Scientist: The target is an ArsR/SmtB family transcription factor from Thiomicrorhabdus.

Target sequence: MSELQQSAQFFKALSEPVRLRILNLLLHSDAEICVCALIEALDIPQSVISRHLAYLRKAELVQARREGVWMHYSLHAQMPTMYRSVLAEFKRGSLSEPQLKADFDKIGCVLCVSA

Starting minibinder sequence: SLSSSLYQIRIIDERDGEVLTVIPSRPITLGELAEILKEGLKRPAVRRFLSKYGEDVTPEDLERLAKLYEKAELPYKNNPVVITRREFIKLVKQ

Folding the sequences together gives this model.
């Protein structure tokens, strides 16, 4: 895949509101987040969240770690500098957006029991 | 210094690997964690996790813990903050 094609894939991944809501939570966390916490905080059906997480994983923006039956997500460890710079700028202003602020506040109330 | 960050506290049951995770949007004290868990007792999964192995964790236990440790800071240098279920129950039952 060429650098131009990789860049296009990256910006396409960012063009979806649900994926931006997921990325916002991951960008504000130093630790991985269990998929159950993402589902509860975003209040979106599990199948929809899972599809967007798969998209982000294929785009190499997030990575997944399986722990039993649960998946844990974090930002991809090996992300090009340009991607990190764009995401940093998104993060810097993200909590001014009402939906992203609400997601951030709501995940702070989530209790997640996993095995 | 980071101002708008998600934090993570994990209470880990070393016997079966089950984990209770709390994701506060600011640094919280152990007492504040106890208040969150007291409200969490309304959820069957949280009740079951905290009262395993014949242990009975009540809202009153958690309220007492909340008052006792109101100012006890958690070690957020760790990522995540990890507490074993055994150590947490010891604090609850003190």
């Amino acid at each position: 895949m060429s650098e131009l094609q990789q860049s296009a894939q990256f910006f396409k991944a960012l063009s979806e509101p649900v994926r931006l809501r997921i990325l916002n939570l991951l960008l504000h966390s130093d630790a991985e987040i269990c998929v159950c916490a993402l589902i509860e905080a975003l209040d979106i059906p599990q199948s929809v969240i899972s599809r967007h997480l798969a998209y982000l994983r294929k785009a190499e923006l997030v990575q997944a770690r399986r722990e039993g039956v649960w998946m844990h997500y974090s930002l991809h460890a090996q992300m090009p500098t340009m991607y990190r710079s764009v995401l940093a700028e998104f993060k810097r202003g993200s909590l001014s957006e009402p939906q992203l602020k609400a997601d951030f506040d709501k995940i702070g109330c989530v209790l997640c029991v996993s095995a | 210094s980071l101002s708008s960050s998600l934090y993570q506290i994990r209470i880990i049951d070393e016997r079966d690997g089950e984990v209770l995770t709390v994701i506060p949007s600011r640094p919280i004290t152990l007492g504040e964690l106890a208040e969150i868990l007291k409200e969490g007792l309304k959820r069957p999964a949280v009740r079951r996790f905290l009262s395993k192995y014949g242990e009975d964790v009540t809202p009153e236990d958690l309220e007492r813990l909340a008052k006792l440790y109101e100012k006890a800071e958690l070690p957020y240098k760790n990522n995540p903050v990890v507490i074993t279920r055994r150590e947490f129950i010891k604090l609850v039952k003190q």

All structures and all changes in binding here are computed, not measured.

Is the predicted effect of S25I+L37V on affinity positive, negative, or null?

Colleague: Strongly negative. The binder's loop residue Ser25 rests against target Phe104, while its helical Leu37 only grazes target Leu111. The mutant has no reliable pose, so neither mutation can be singled out.

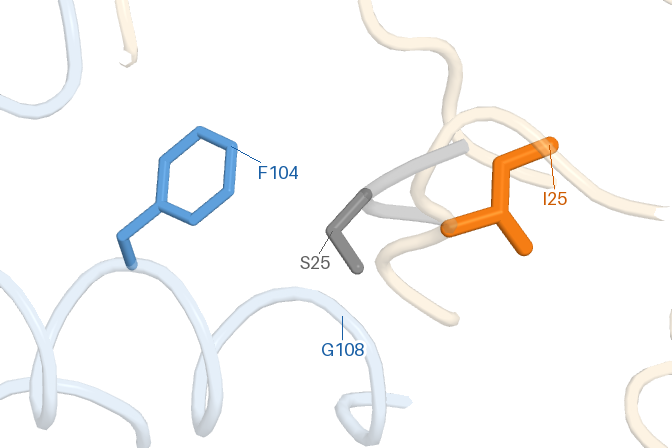
S25I laid onto the earlier pose near target Phe104 and Gly108, with the old side chain gray, the new one orange and target residues blue. In every panel, a dashed line is a polar contact in that particular model; the description keeps to bonds found in a majority of the models.

Scientist: In which direction does L20V+G40L push predicted binding?

Colleague: Sharply downward. Binder Leu20, in the second strand, brushes target Leu111 through Val113, and binder Gly40, in the first helix, brushes target Leu111. Leucine may not fit where glycine sat, but there is no trustworthy pose to check.

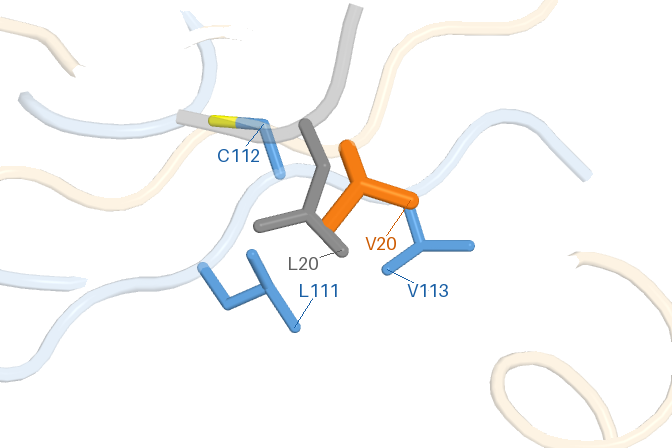
L20V near target Leu111, Cys112 and Val113.

Scientist: Would S4V+V19S+V46W be preferred over the incumbent for engaging the target?

Colleague: No, the incumbent is predicted to bind better. Binder Ser4 is marginal, Val19 makes a backbone hydrogen bond with target Ser114, and binder Val46 leans on target Leu111. Tryptophan could crowd that spot, though the mutant's placement is uncertain.

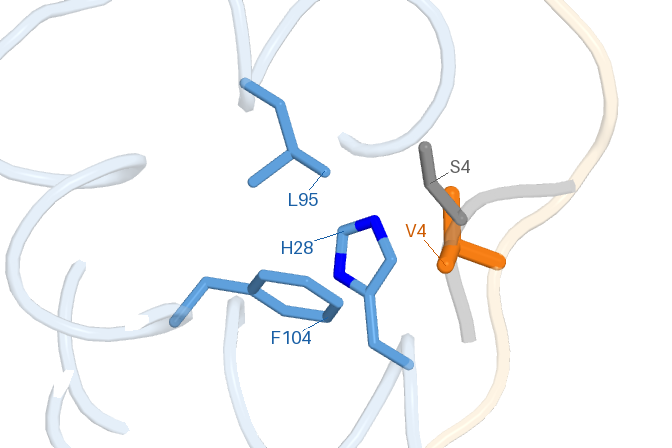
S4V near target His28, Leu95 and Phe104.

Scientist: Does A45W+V46Y make this a better binder?

Colleague: No, a worse one in the predictions. These small residues on the binder's second helix meet target Val113 and Leu111, respectively. No dependable pose emerges, but a second loss involving an aromatic at binder position 46 suggests limited room.

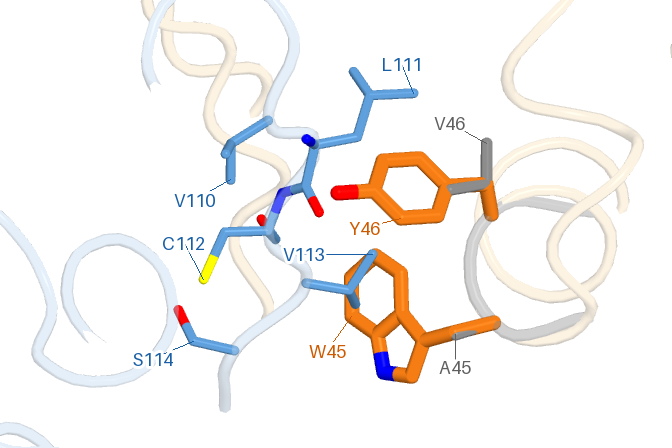
A45W+V46Y laid onto the earlier pose beside target Val110 through Ser114.

Scientist: Can L20F alone out-bind the incumbent?

Colleague: No, it is predicted to fall short, with no convincing pose. Binder Leu20 makes only light contact with the target, yet replacing it is enough to hurt. Perhaps its shape helps seat the strand.

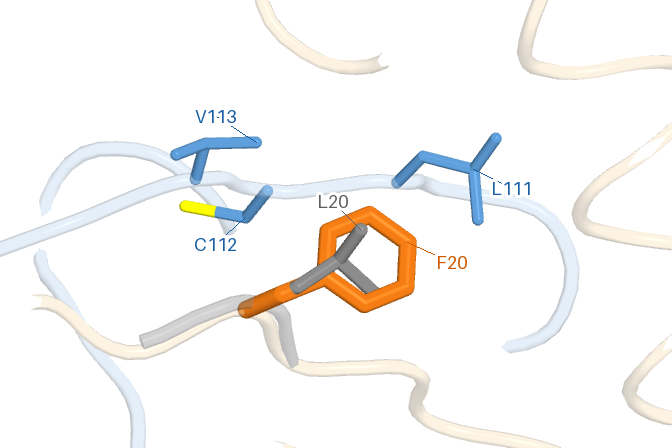
L20F near target Leu111, Cys112 and Val113.

Scientist: What is the expected effect of R43V+R48K on affinity?

Colleague: Essentially null. Binder Arg43, in a loop, forms a salt bridge with target Glu40 and both touches and hydrogen-bonds to target Leu111. Valine gives all that up, and lysine loses binder Arg48's faint contact with target Val113. The salt bridge seems dispensable here.

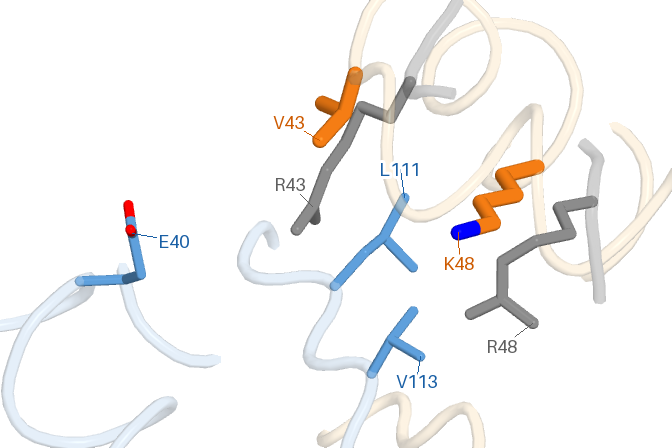
R43V+R48K with target Glu40, Leu111 and Val113.

Scientist: Which way does L6I push predicted binding?

Colleague: Nowhere; it stays about level. Isoleucine in this binder loop fills the same largely hydrophobic patch of target Leu25, His28, Ser29, Phe104 and Ile107, keeping the backbone bond to His28. Gains and losses elsewhere may cancel.

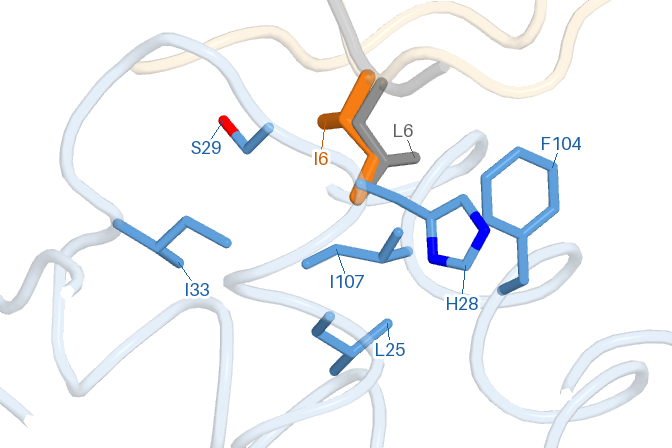
L6I among target Leu25, His28, Ser29, Ile33, Phe104 and Ile107.

Scientist: Would L20Y+R43W+A45L be preferred over the incumbent?

Colleague: No, the incumbent is expected to bind far better. All three put bulky side chains near target Leu111 or Val113, and the pose becomes unreliable. Crowding is plausible, though the blame cannot be divided.

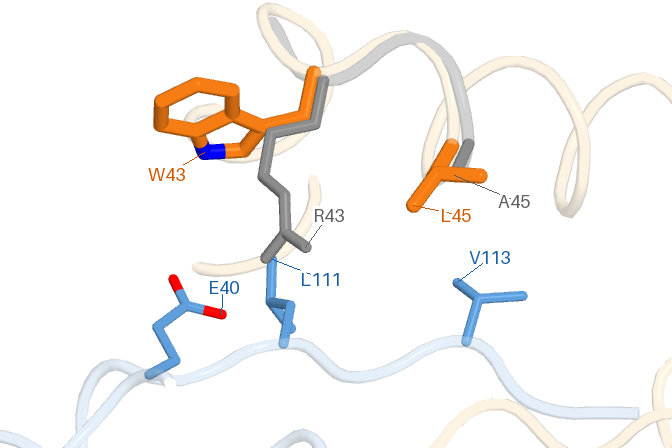
R43W+A45L laid onto the earlier pose near target Glu40, Leu111 and Val113.

Scientist: Does P24R make this a better binder?

Colleague: Yes, a far better one by prediction, and it becomes the incumbent. Binder Pro24, in the second strand, hardly reaches target Gly108. Arginine lies against target Cys109 and hydrogen-bonds to the backbone of Cys109 and Val110, while binder Ile23 gains packing and a backbone bond with target Val110. Arginine's long, donor-rich side chain suits exposed carbonyls, and removing proline may also help the strand pair.

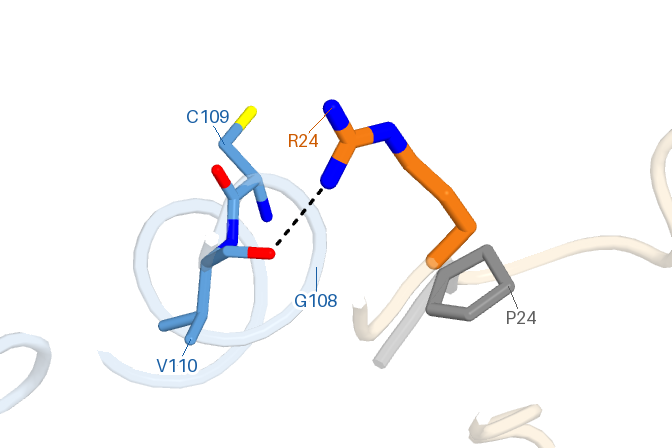
P24R beside target Gly108, Cys109 and Val110.

Scientist: Can I36E+R48L out-bind this new incumbent?

Colleague: No, the predictions make it roughly a tie. Glutamate skims target Leu111 just as binder Ile36 does, and leucine at binder position 48 makes no lasting contact. Both helical positions look peripheral.

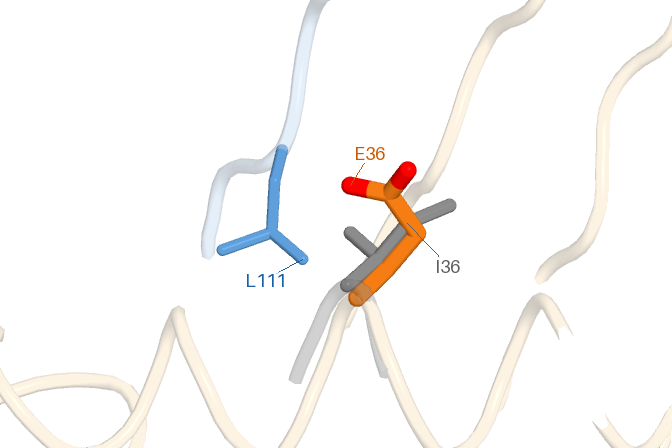
I36E near target Leu111.

Scientist: Is the computed effect of S1H+R43H on affinity positive, negative, or null?

Colleague: Strongly negative. Binder Ser1 loses a glancing contact with target Lys91, and histidine drops binder Arg43's bonds to target Glu40 and Leu111. But the earlier mutant with valine there lost those bonds without a penalty, so the contacts don't explain this.

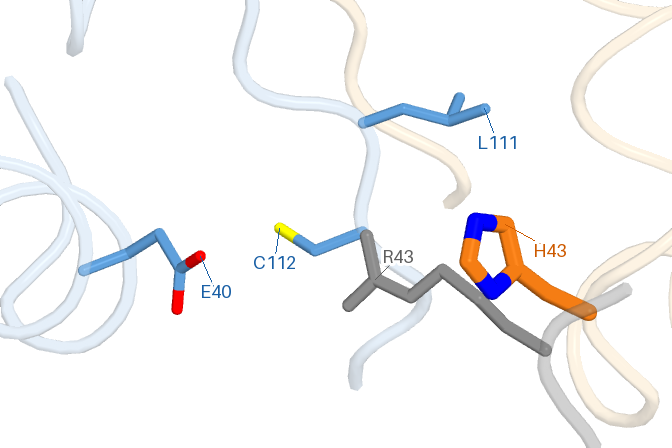
R43H near target Glu40, Leu111 and Cys112.

Scientist: In which direction does L6M+S25D+D61S push predicted binding?

Colleague: Downward. Methionine fills binder Leu6's patch but lacks the backbone bond to target His28. Aspartate loses binder Ser25's contact with target Phe104, and binder position 61 stays off the interface. Either loss could matter.

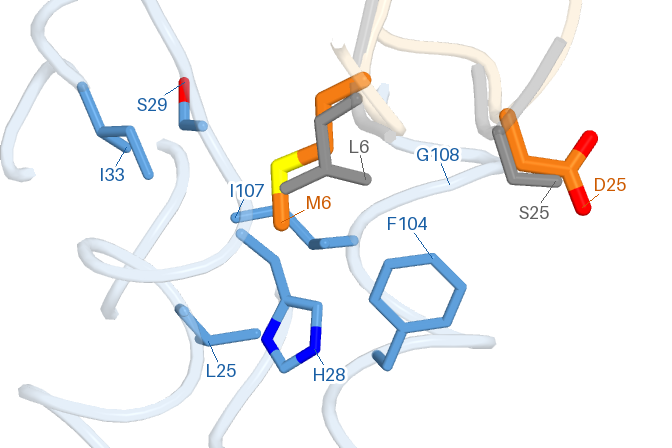
L6M+S25D with target Leu25, His28, Phe104, Ile107 and Gly108.

Scientist: Would E18Y+V19I be preferred over the incumbent?

Colleague: No, the incumbent is modelled to bind far better. In the second strand, binder Glu18 lies against target Val113 and Ala115, and binder Val19 pairs with target Ser114 through the backbone. The mutant yields no credible pose, leaving the cause open.

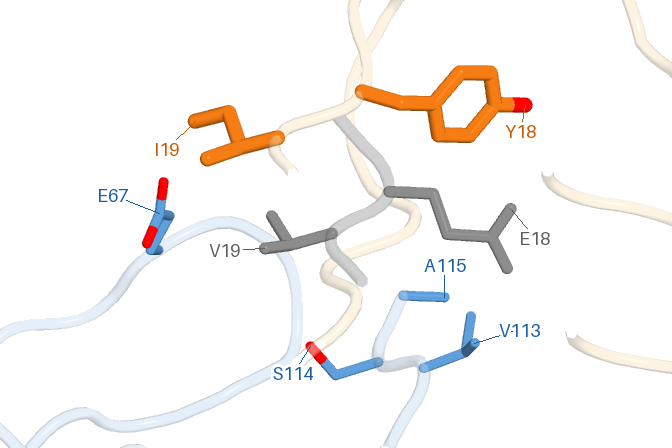
E18Y+V19I laid onto the earlier pose near target Glu67, Val113, Ser114 and Ala115.

Scientist: Does Q8H+R24H make this a better binder?

Colleague: No, a much worse one, as predicted. In the binder's first strand, His8 trades glutamine's bond to the target Glu32 backbone for a bond to target Ser29 and packing on Ala31 and Ile33. Binder His24 reaches target Gly108 instead of Cys109 and Val110, and binder Ile23 stops packing against target Val110. Histidine may be too short to replace arginine, but the two mutations aren't separated.

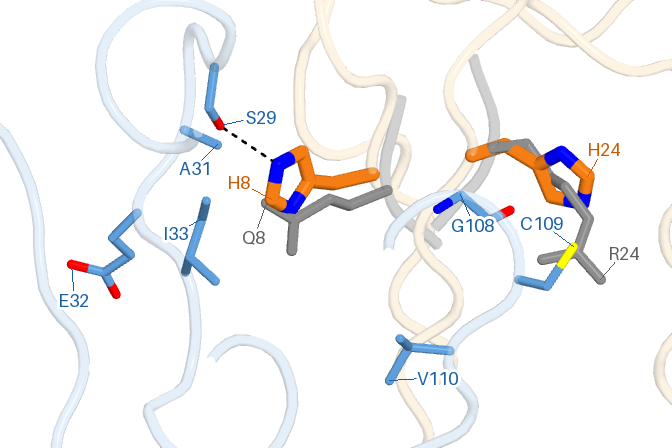
Q8H+R24H with target Ser29, Ala31, Glu32, Ile33 and Gly108 through Val110.

Scientist: Can S25N+P80T out-bind the incumbent?

Colleague: Yes, it is predicted to, and it takes over. Binder Asn25 keeps serine's contact with target Phe104, and Thr80, in the binder's third strand, grazes target Ala31 as proline did. Neighbouring binder Asn79 gains a hydrogen bond to target Asp30. That may contribute, but neither mutation can claim the credit.

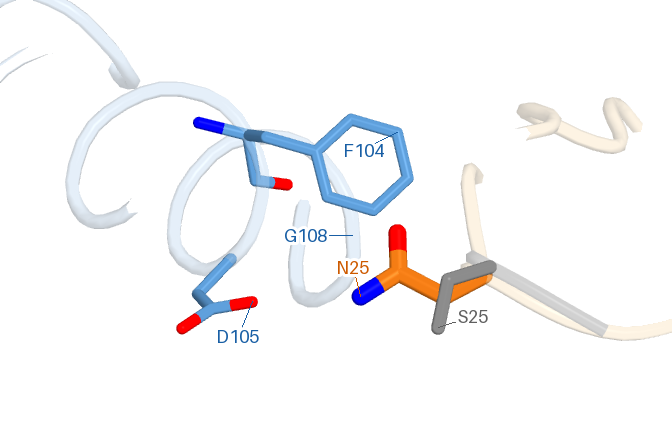
S25N beside target Phe104, Asp105 and Gly108.

Scientist: What is the predicted effect of L6I on this background?

Colleague: About null. Binder Ile6 adds contact with target Leu25, binder Asn25 bonds to the target Phe104 backbone, and binder Arg24 swaps a bond to target Cys109 for one to Gly108. Leucine and isoleucine appear interchangeable, so the incumbent stays.

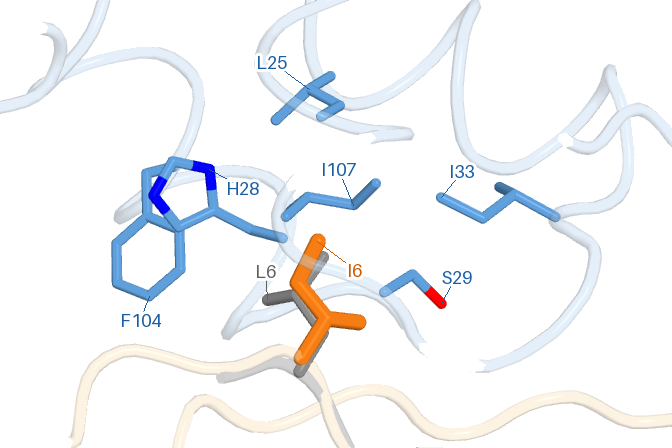
L6I among target Leu25, His28, Ser29, Ile33, Phe104 and Ile107.

Scientist: Which way does I23N+N78S push predicted binding?

Colleague: Sharply downward. Binder Asn23 adds a hydrogen bond to the target Val110 backbone but loses isoleucine's packing against target Ile107. Binder Leu6 also slips off target His28 and Phe104, while binder position 78 stays marginal. Position 23 probably needs hydrophobic bulk, although this pair doesn't isolate it.

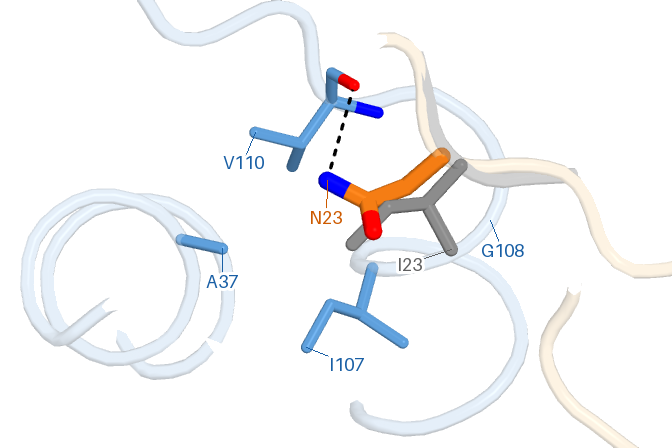
I23N near target Ala37, Ile107, Gly108 and Val110.

Scientist: Would L6I+V19P+I23Y be preferred over the incumbent?

Colleague: Yes, it is predicted to bind better, and all three mutations are kept. Binder Tyr23 retains the contacts with target Ile107 and Val110, extends to Ile33 and Ala37, and hydrogen-bonds to the target Cys34 backbone. A ring tipped with a hydroxyl suits such a hydrophobic site with a polar edge. Binder Pro19 loses the backbone bond to target Ser114, which binder Glu18 now bonds to instead, and binder Ile6 adds target Leu25. L6I alone was neutral, so I suspect the tyrosine, though proline may contribute.

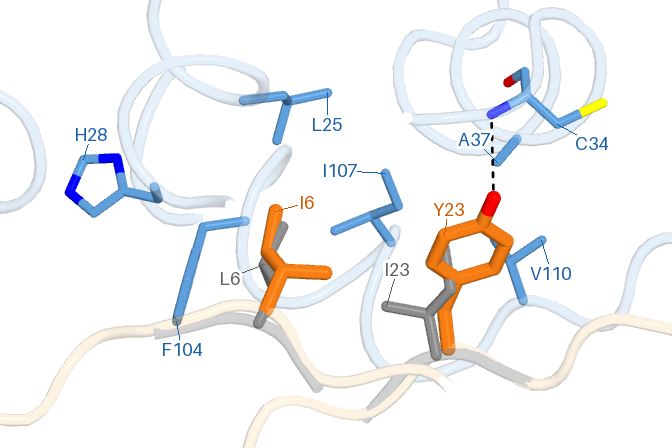
L6I+I23Y with target Leu25, His28, Cys34, Ala37, Phe104, Ile107 and Val110.

Scientist: Which design is best overall?

Colleague: That last one, carrying L6I+V19P+I23Y+P24R+S25N+P80T. It has a confidently modelled interface and is predicted to bind far better than the start.

Final sequence: SLSSSIYQIRIIDERDGEPLTVYRNRPITLGELAEILKEGLKRPAVRRFLSKYGEDVTPEDLERLAKLYEKAELPYKNNTVVITRREFIKLVKQ

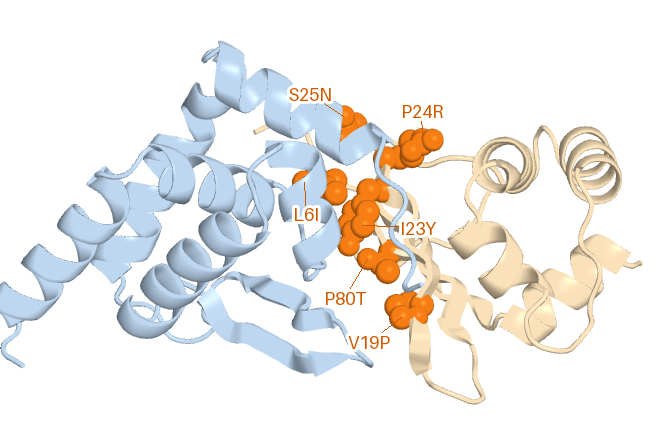
The final complex, with the target pale blue, the binder pale orange and side chains that differ from the start as orange spheres.

Scientist: So what does this target want from a binder?

Colleague: The predictions favor a strand running along the target's C-terminal loop, with backbone bonds from binder Thr21 to target Cys112 and binder Tyr23 to target Val110. Binder position 23 suits a large, mostly hydrophobic side chain, and position 24 suits arginine, which offers hydrogen bonds to the target backbone around Gly108 to Val110. At binder position 25, a small, neutral polar residue is favored against target Phe104.

They also favor leucine or isoleucine at binder position 6, in the patch between target His28 and Phe104. Binder Leu20, Val22, Val46 and Phe49 supply hydrophobic cover for target Leu111 and Val113, while binder Gln8 and Asn79 hydrogen-bond to target Glu32 and Asp30.

The clearest thing to avoid is phenylalanine at binder position 20. Extra bulk at 40, 45 or 46, asparagine at 23, histidine at 24, and isoleucine or aspartate at 25 also look unfavorable, though each appears only alongside other mutations.